A glycine marked this site, leaving a bare patch on a target helix where the binder's aromatic rings gathered. The target was an Activator of Hsp90 ATPase homologue 1/2-like C-terminal domain-containing protein from Alphaproteobacteria.

Target sequence: MAGCARMTTSIQHATLEFENEIAARPHAVFSAYADVGQRIGWGTPSDTATLIYDAADFREGGTDRFRCGPKDDPSIHGTTQYLAIAEDRHIVSIETLATTGQTLAVALNTIMFLPAASGTRLVVTVQVASFAGKGMIEGYEQGHRTCLANLASLLSWQPAPDKT

Starting minibinder, 86 residues: MGDYSDLPERDQELITFFFLEVTGAFFFALYNIDAFDRLLSELRELFEEIREAYPDIDERSLEIIREMADEYERAGRRYVEEARRR

Predicted complex (target, then binder):
């Protein structure tokens, strides 16, 4: 009959976990999240994609608004609502992605900046609800892996400590 | 999406469902261009499943859904070709 389960909009869920050792102090890694210019640099997945912030307000209770997608059509709109920020220690936020009036996903993000012997152990947990099928979940996972690799590469260009 | 309020409500729900599936597929393809052909094949298969399950679907509704898959193909191939030149 019409409207069988496979042809009905459904909500899918995932908990995605990422852990990266970064050769930079927690403050440097935290600053890469706090600074919009840095976020655009490491948070853009490729040269053919774009990330544009129409508004940014990095503080507890603040909200970012952004657009992303192919450079010629960044039609995915997003917001980030910052719920808890402890400088150099953690960021907790809610992200919503939408396009053309349709919600695509909502995610709770927990980012922890843990001191480690050689820098920072960055722990990112994403609990996502997708309205746009498993493709959205797969994109969240691959997108975070790509962007966190970019972040690690960005910070690994820091000058080596003086050996004197 | 456009205004489809003059179409049957069931058809509007199918259009929204397919739009969301296409958007999720495109979102993943942005980060994994090697998945593009598989995702396109899956969307084309889903289109045929809709046509078979809803033989009374309005011709305009079916045309809208078909164009979504066609636009995924066009936009996706441009994106994949550009990304591979780098």
């Amino acid at each position: 009959m019409a409207g069988c389960a496979r042809m009905t909009t459904s909500i899918q869920h995932a908990t995605l976990e990422f852990e990266n050792e970064i050769a930079a102090r927690p403050h440097a890694v935290f600053s890469a999240y706090a600074d919009v210019g840095q976020r655009i640099g490491w948070g853009t997945p490729s040269d053919t994609a774009t990330l544009i912030y129409d508004a940014a307000d990095f503080r507890e209770g603040g909200t970012d608004r952004f657009r992303c997608g192919p450079k010629d059509d960044p039609s995915i709109h997003g917001t980030t609502q910052y719920l808890a920020i402890a400088e150099d220690r953690h960021i907790v936020s809610i992200e919503t992605l939408a396009t053309t009036g349709q919600t695509l996903a909502v995610a709770l993000n927990t980012i922890m900046f843990l001191p480690a012997a050689s820098g920072t152990r960055l722990v990112v947990t994403v609990q996502v609800a997708s309205f746009a099928g498993k493709g959205m979940i797969e994109g969240y996972e691959q997108g975070h892996r790509t962007c966190l690799a970019n972040l690690a590469s960005l910070l690994s260009w820091q000058p080596a400590p003086d050996k004197t | 999406m456009g205004d489809y309020s003059d179409l049957p409500e069931r058809d509007q729900e199918l259009i929204t469902f397919f739009f969301l599936e296409v958007t999720g597929a495109f979102f993943f393809a942005l980060y994994n261009i090697d998945a593009f052909d598989r995702l396109l094949s899956e969307l084309r298969e889903l289109f045929e499943e809709i046509r078979e399950a809803y033989p009374d679907i309005d011709e305009r509704s079916l045309e809208i859904i078909r164009e979504m898959a066609d636009e995924y193909e066009r936009a996706g191939r441009r994106y994949v070709e550009e990304a591979r030149r780098r």

All structures and binding outcomes here were computed predictions, not measurements.

The binder's first helix laid Phe27, Phe28 and Tyr31 around that glycine, Gly139. Its second helix met the target's N-terminal stretch, and its third reached the target loops carrying Thr48 and Asp72. Each candidate was built on the incumbent, the best design so far, and compared with it.

Candidate 1 put tyrosine in place of Phe26, which seemed to hurt predicted binding. The phenylalanine had rested on target Pro70, and tyrosine kept that contact while also reaching Ile76. The added hydroxyl may have been poorly accommodated among these nonpolar side chains.

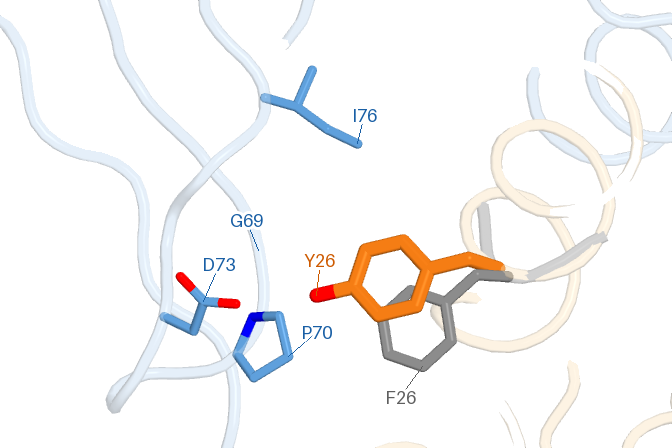
Tyrosine (orange) in place of binder Phe26 (gray), with target Gly69, Pro70, Asp73 and Ile76 in blue. In every panel, a dashed line is a polar contact in that particular model; some don't hold up in repeat predictions, and the text doesn't count them.

Binding was evaluated for candidate 2, glutamine in place of Leu20, and the prediction worsened. Leucine had touched target Ala132. Glutamine added Thr9 and Phe131, with a hydrogen bond to the Phe131 backbone. An amide must shed water to enter an interface, and the new bond perhaps failed to repay that cost.

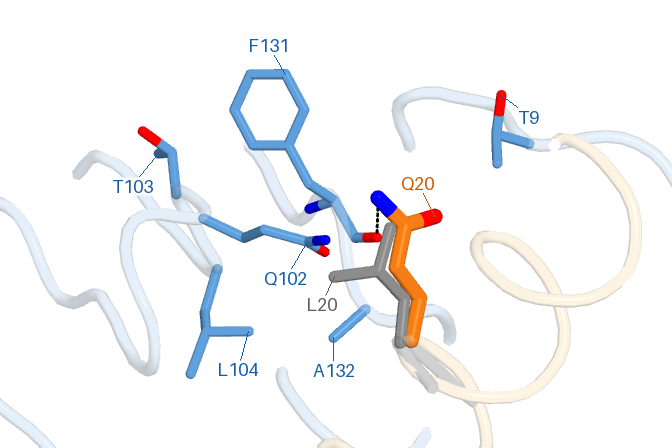
Glutamine in place of binder Leu20, near target Thr9, Phe131 and Ala132.

Candidate 3, leucine in place of Phe17, was predicted to be detrimental. The ring had lain along target Arg6, Met7 and Thr8, whereas leucine met Met7 and Thr9. Binder Tyr54 also lost its contact with target Met7, suggesting that the broad ring helped position this stretch of the target.

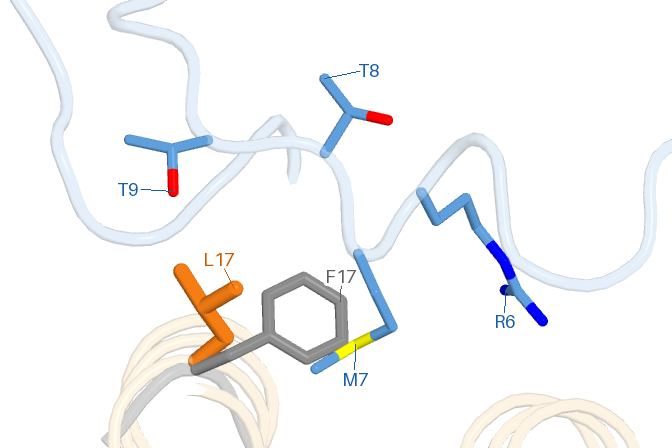
Leucine in place of binder Phe17, beside target Arg6 through Thr9.

Candidate 4 combined isoleucine in place of Leu20 with asparagine in place of Tyr31, and seemed to hurt modelled binding badly. Leucine had met target Ala132, while tyrosine had covered Pro45, Gly139, Gln142 and Gly143. The altered binder could not be placed reliably, so there were no new contacts to interpret. Losing a ring over the glycines was a plausible cause, but neither swap was tested alone.

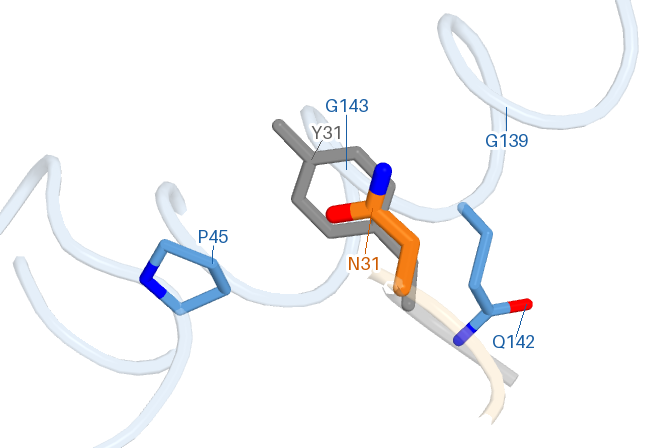
Asparagine in place of binder Tyr31, with target Pro45, Gly139, Gln142 and Gly143.

Candidate 5 was evaluated with glutamate in place of Phe17 and tyrosine in place of Phe28, which together lowered predicted binding. Tyrosine kept the old ring's contacts with target Gly135, Glu138 and Gly139. Glutamate held target Met7 and hydrogen-bonded to Thr9, but gave up Arg6 and Thr8. Binder Leu46 picked up target Arg6 and Met7 as binder Tyr54 lost Met7. The rearrangement centred on position 17, though the effect of Tyr28 remained unknown.

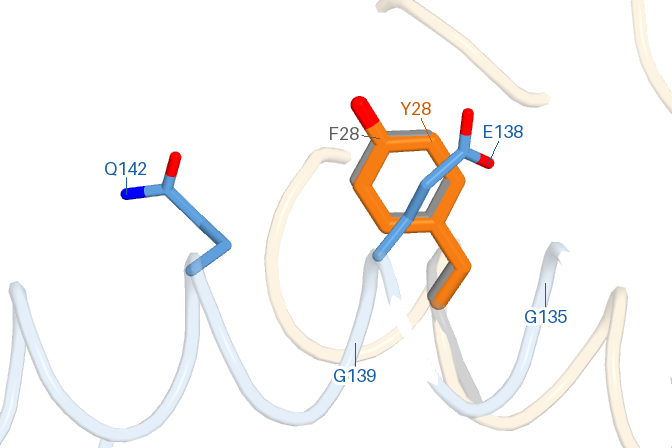
Tyrosine in place of binder Phe28, near target Gly135, Glu138, Gly139 and Gln142.

Candidate 6, proline in place of Thr23 plus arginine in place of Glu52, was expected to be strongly detrimental. Position 52 had no lasting target contact either way. Proline kept threonine's contact with target Leu104 and added Thr99, and binder Leu30 gained target Gly69. However, binder Phe19, Leu20 and Tyr31 lost target Thr99, Ala132 and Gly139, respectively. Proline lacks the backbone hydrogen a helix needs, so it may have distorted the main binding helix, although the swaps were not separated.

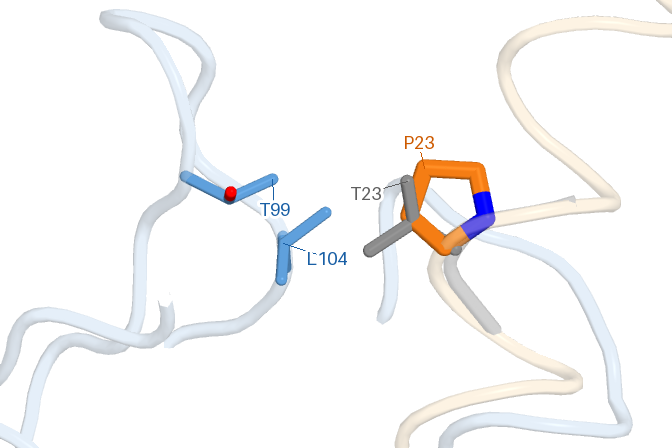
Proline in place of binder Thr23, near target Thr99 and Leu104.

Candidate 7 carried glutamate in place of Phe17 and tryptophan in place of Tyr79, and appeared to weaken computed binding. Glutamate stayed on target Met7 and Thr8, bonding to the Thr8 backbone, but lost Arg6. Tyrosine had sat against target Thr48 and Pro70 with a hydrogen bond to Thr48, whereas tryptophan only grazed them. Binder Tyr54, Glu82 and Arg86 lost contacts, while Leu30, Leu46 and Ile50 gained some. The bulkier ring possibly nudged the third helix away, but either swap could have contributed.

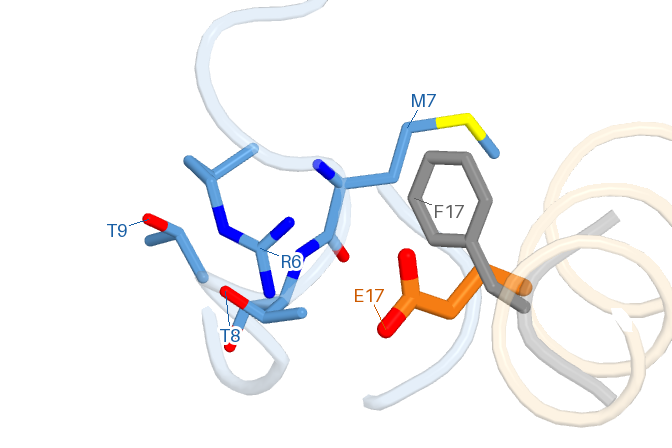
Glutamate in place of binder Phe17, beside target Arg6 through Thr9.

Binding was computed for candidate 8, glycine in place of Asp6 with isoleucine in place of Leu43, and it improved. Neither the binder's loop position 6 nor its second-helix position 43 held the target steadily before or after, so the contacts did not explain the gain. Both swaps were carried forward in the new incumbent.

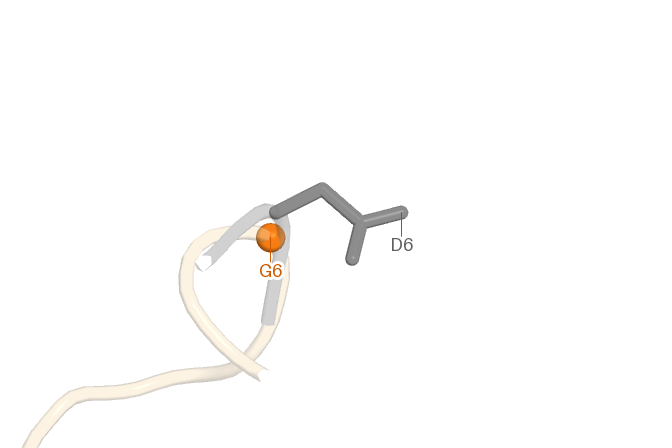
Glycine in place of binder Asp6, with no target residue close enough to show.

Candidate 9, asparagine in place of Leu14 and methionine in place of Phe27, was predicted to be far worse than that incumbent. The ring had nestled among target Ile76, Leu97, Met136, Gly139 and Tyr140, of which methionine retained only Ile76 and Met136. Asparagine merely brushed target Met7, where leucine had rested, and binder Leu20 lost a contact the incumbent made with target Phe131. Thinner hydrophobic packing in both places was a reasonable explanation.

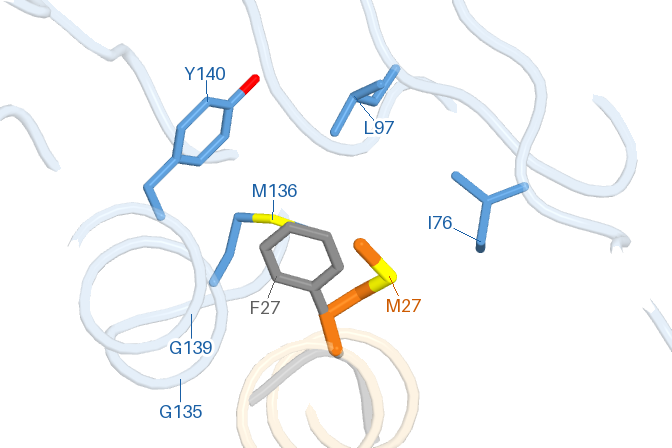
Methionine in place of binder Phe27, among target Ile76, Leu97, Met136, Gly139 and Tyr140.

Candidate 10 had valine in place of Leu20, which seemed to hurt predicted binding severely. In this incumbent, leucine reached target Thr9, Phe131 and Ala132, but valine met Gln102 and Ala132. Binder Phe17 lost target Thr8, while binder Phe19 and Thr23 gained target Thr100 and Thr99, respectively. Valine is shorter and less comfortable in a helix. Together with the glutamine result, this suggested a need for both leucine's reach and its nonpolar tip.

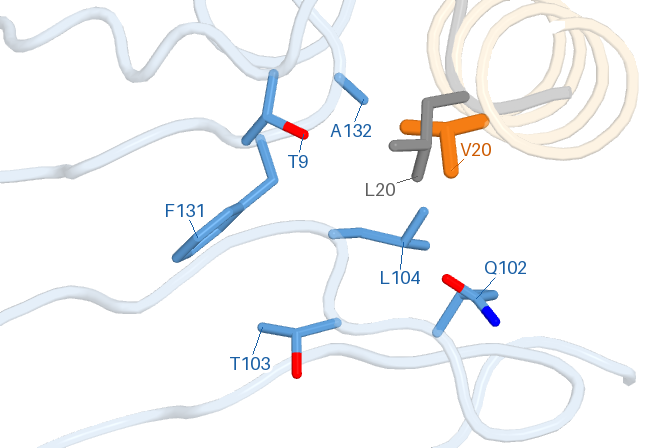
Valine in place of binder Leu20, near target Thr9, Gln102, Phe131 and Ala132.

Evaluation of candidate 11, isoleucine in place of Leu14 and tyrosine in place of Arg78, gave weaker predicted binding. Isoleucine preserved the contact with target Met7, but tyrosine traded a salt bridge to target Asp72 for a glancing touch. The lost charge pair was the likelier cause, though it was not isolated.

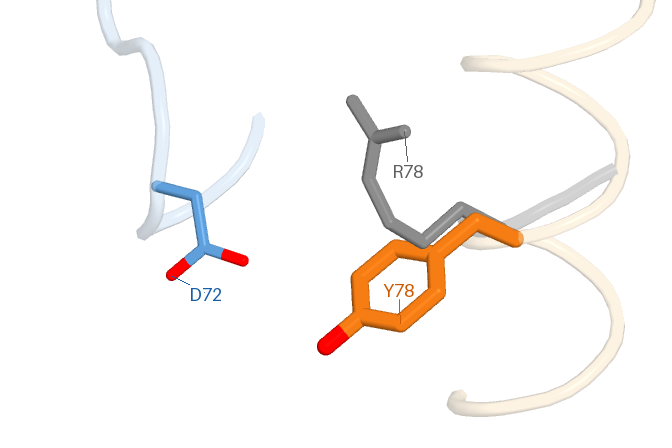
Tyrosine in place of binder Arg78, near target Asp72.

Candidate 12, serine in place of Glu49 and lysine in place of Arg78, was expected to be about neutral, and the incumbent stayed. Position 49 only skimmed target Met7 with either side chain. Lysine kept the salt bridge to target Asp72, consistent with positive charge mattering more there than arginine's particular shape.

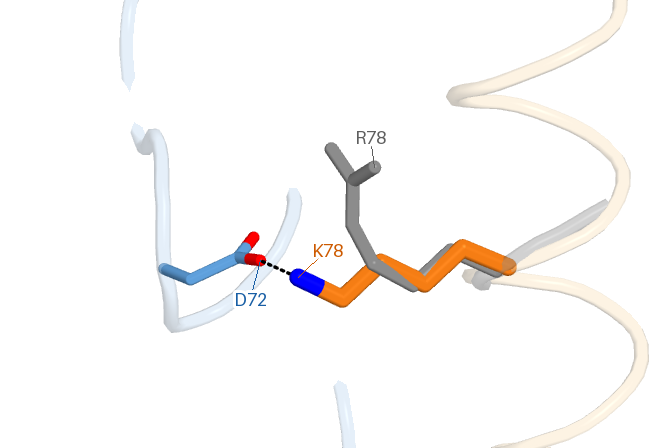
Lysine in place of binder Arg78, near target Asp72.

Candidate 13 put glutamate in place of Phe17 on its own, and it seemed to hurt modelled binding. Glutamate kept target Met7 but lost Thr8, while binder Leu20 and Tyr54 lost target Thr9 and Met7, respectively. New contacts from binder Glu42 and Leu46 to the same stretch apparently did not compensate. Every candidate lacking Phe17 had lost the Tyr54 contact, supporting the idea that the ring organised this patch.

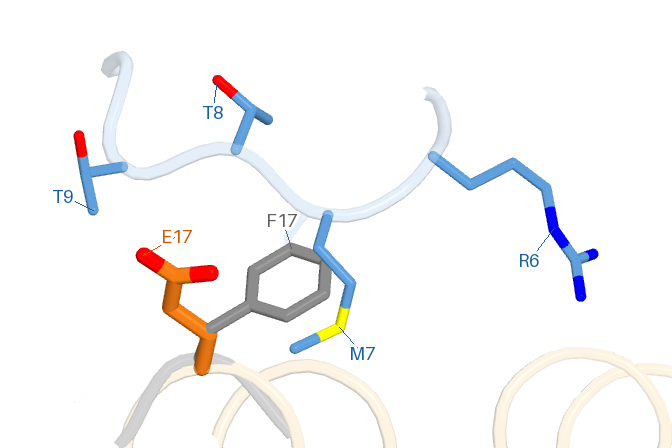
Glutamate in place of binder Phe17, with target Arg6, Met7, Thr8 and Thr9.

Binding was evaluated for candidate 14, histidine in place of Phe27, and was predicted to fall. Histidine retained target Met136, Gly139 and Tyr140 but no longer reached Ile76 or Leu97, and binder Leu20 lost target Phe131. Like methionine, it covered only part of the pocket, which apparently preferred a larger, nonpolar ring.

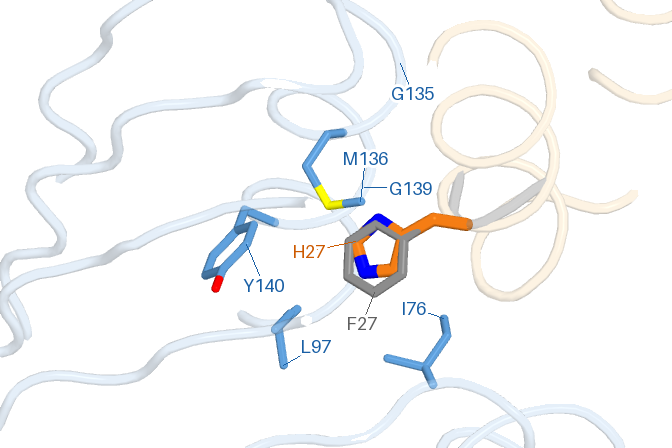
Histidine in place of binder Phe27, among target Ile76, Leu97, Met136, Gly139 and Tyr140.

Candidate 15, threonine in place of Glu82, was predicted to be roughly neutral and was not kept. Both side chains leaned on target Thr48 from the third helix, so that contact did not appear to need a charge.

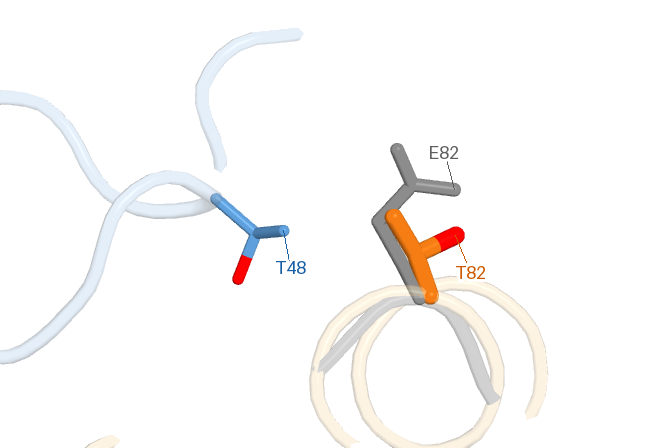
Threonine in place of binder Glu82, beside target Thr48.

Candidate 16 put leucine in place of Ala29, which seemed to help predicted binding, and it became the incumbent. This first-helix position had no stable target contact before or after. Elsewhere, binder Arg38 gained a salt bridge to target Glu138, and binder Tyr79 recovered the hydrogen bond to target Thr48 seen in the starting design. The larger side chain may have acted indirectly, by adjusting how the binder's helices sat together.

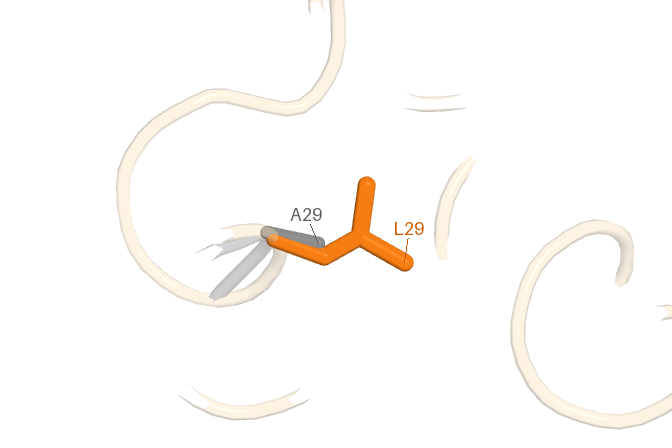
Leucine in place of binder Ala29, with no target residue close enough to show.

The best design overall carried glycine in place of Asp6, leucine in place of Ala29 and isoleucine in place of Leu43. It was predicted to bind far better than the start, with a confidently modelled interface.

Final sequence: MGDYSGLPERDQELITFFFLEVTGAFFFLLYNIDAFDRLLSEIRELFEEIREAYPDIDERSLEIIREMADEYERAGRRYVEEARRR

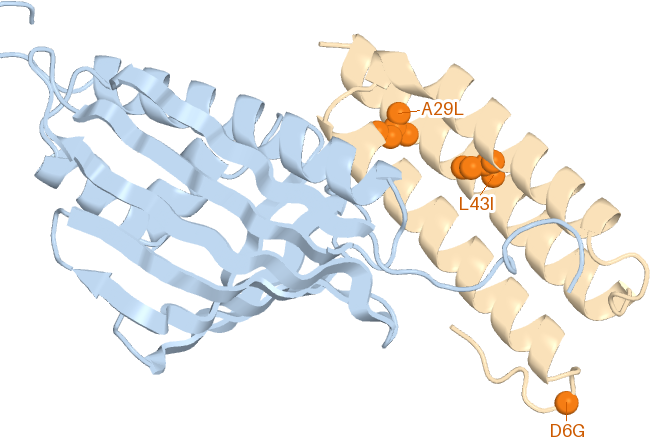
The whole final complex, with the target pale blue, the binder pale orange and the changed positions Gly6, Leu29 and Ile43 as orange spheres.

For this target, the predictions favored a binder helix with a broad aromatic and nonpolar face. The clearest preferences were Phe17 against target Met7 and Thr8, Leu20 against target Phe131 and Ala132, Phe26 on target Pro70, and Phe27 in the target pocket lined by Ile76, Leu97, Met136 and Tyr140. Paired swaps gave less certain support for Tyr31 over the target's helical glycines, Tyr79 at target Thr48, and arginine or lysine at position 78 opposite target Asp72. Binder positions 49 and 82 tolerated small polar residues.

The predictions argued against shrinking the hydrophobic anchors or making them more polar, even for an extra hydrogen bond, and probably against proline within the first helix. They favored keeping the contact face intact and varying the positions away from it, where all the retained swaps lay.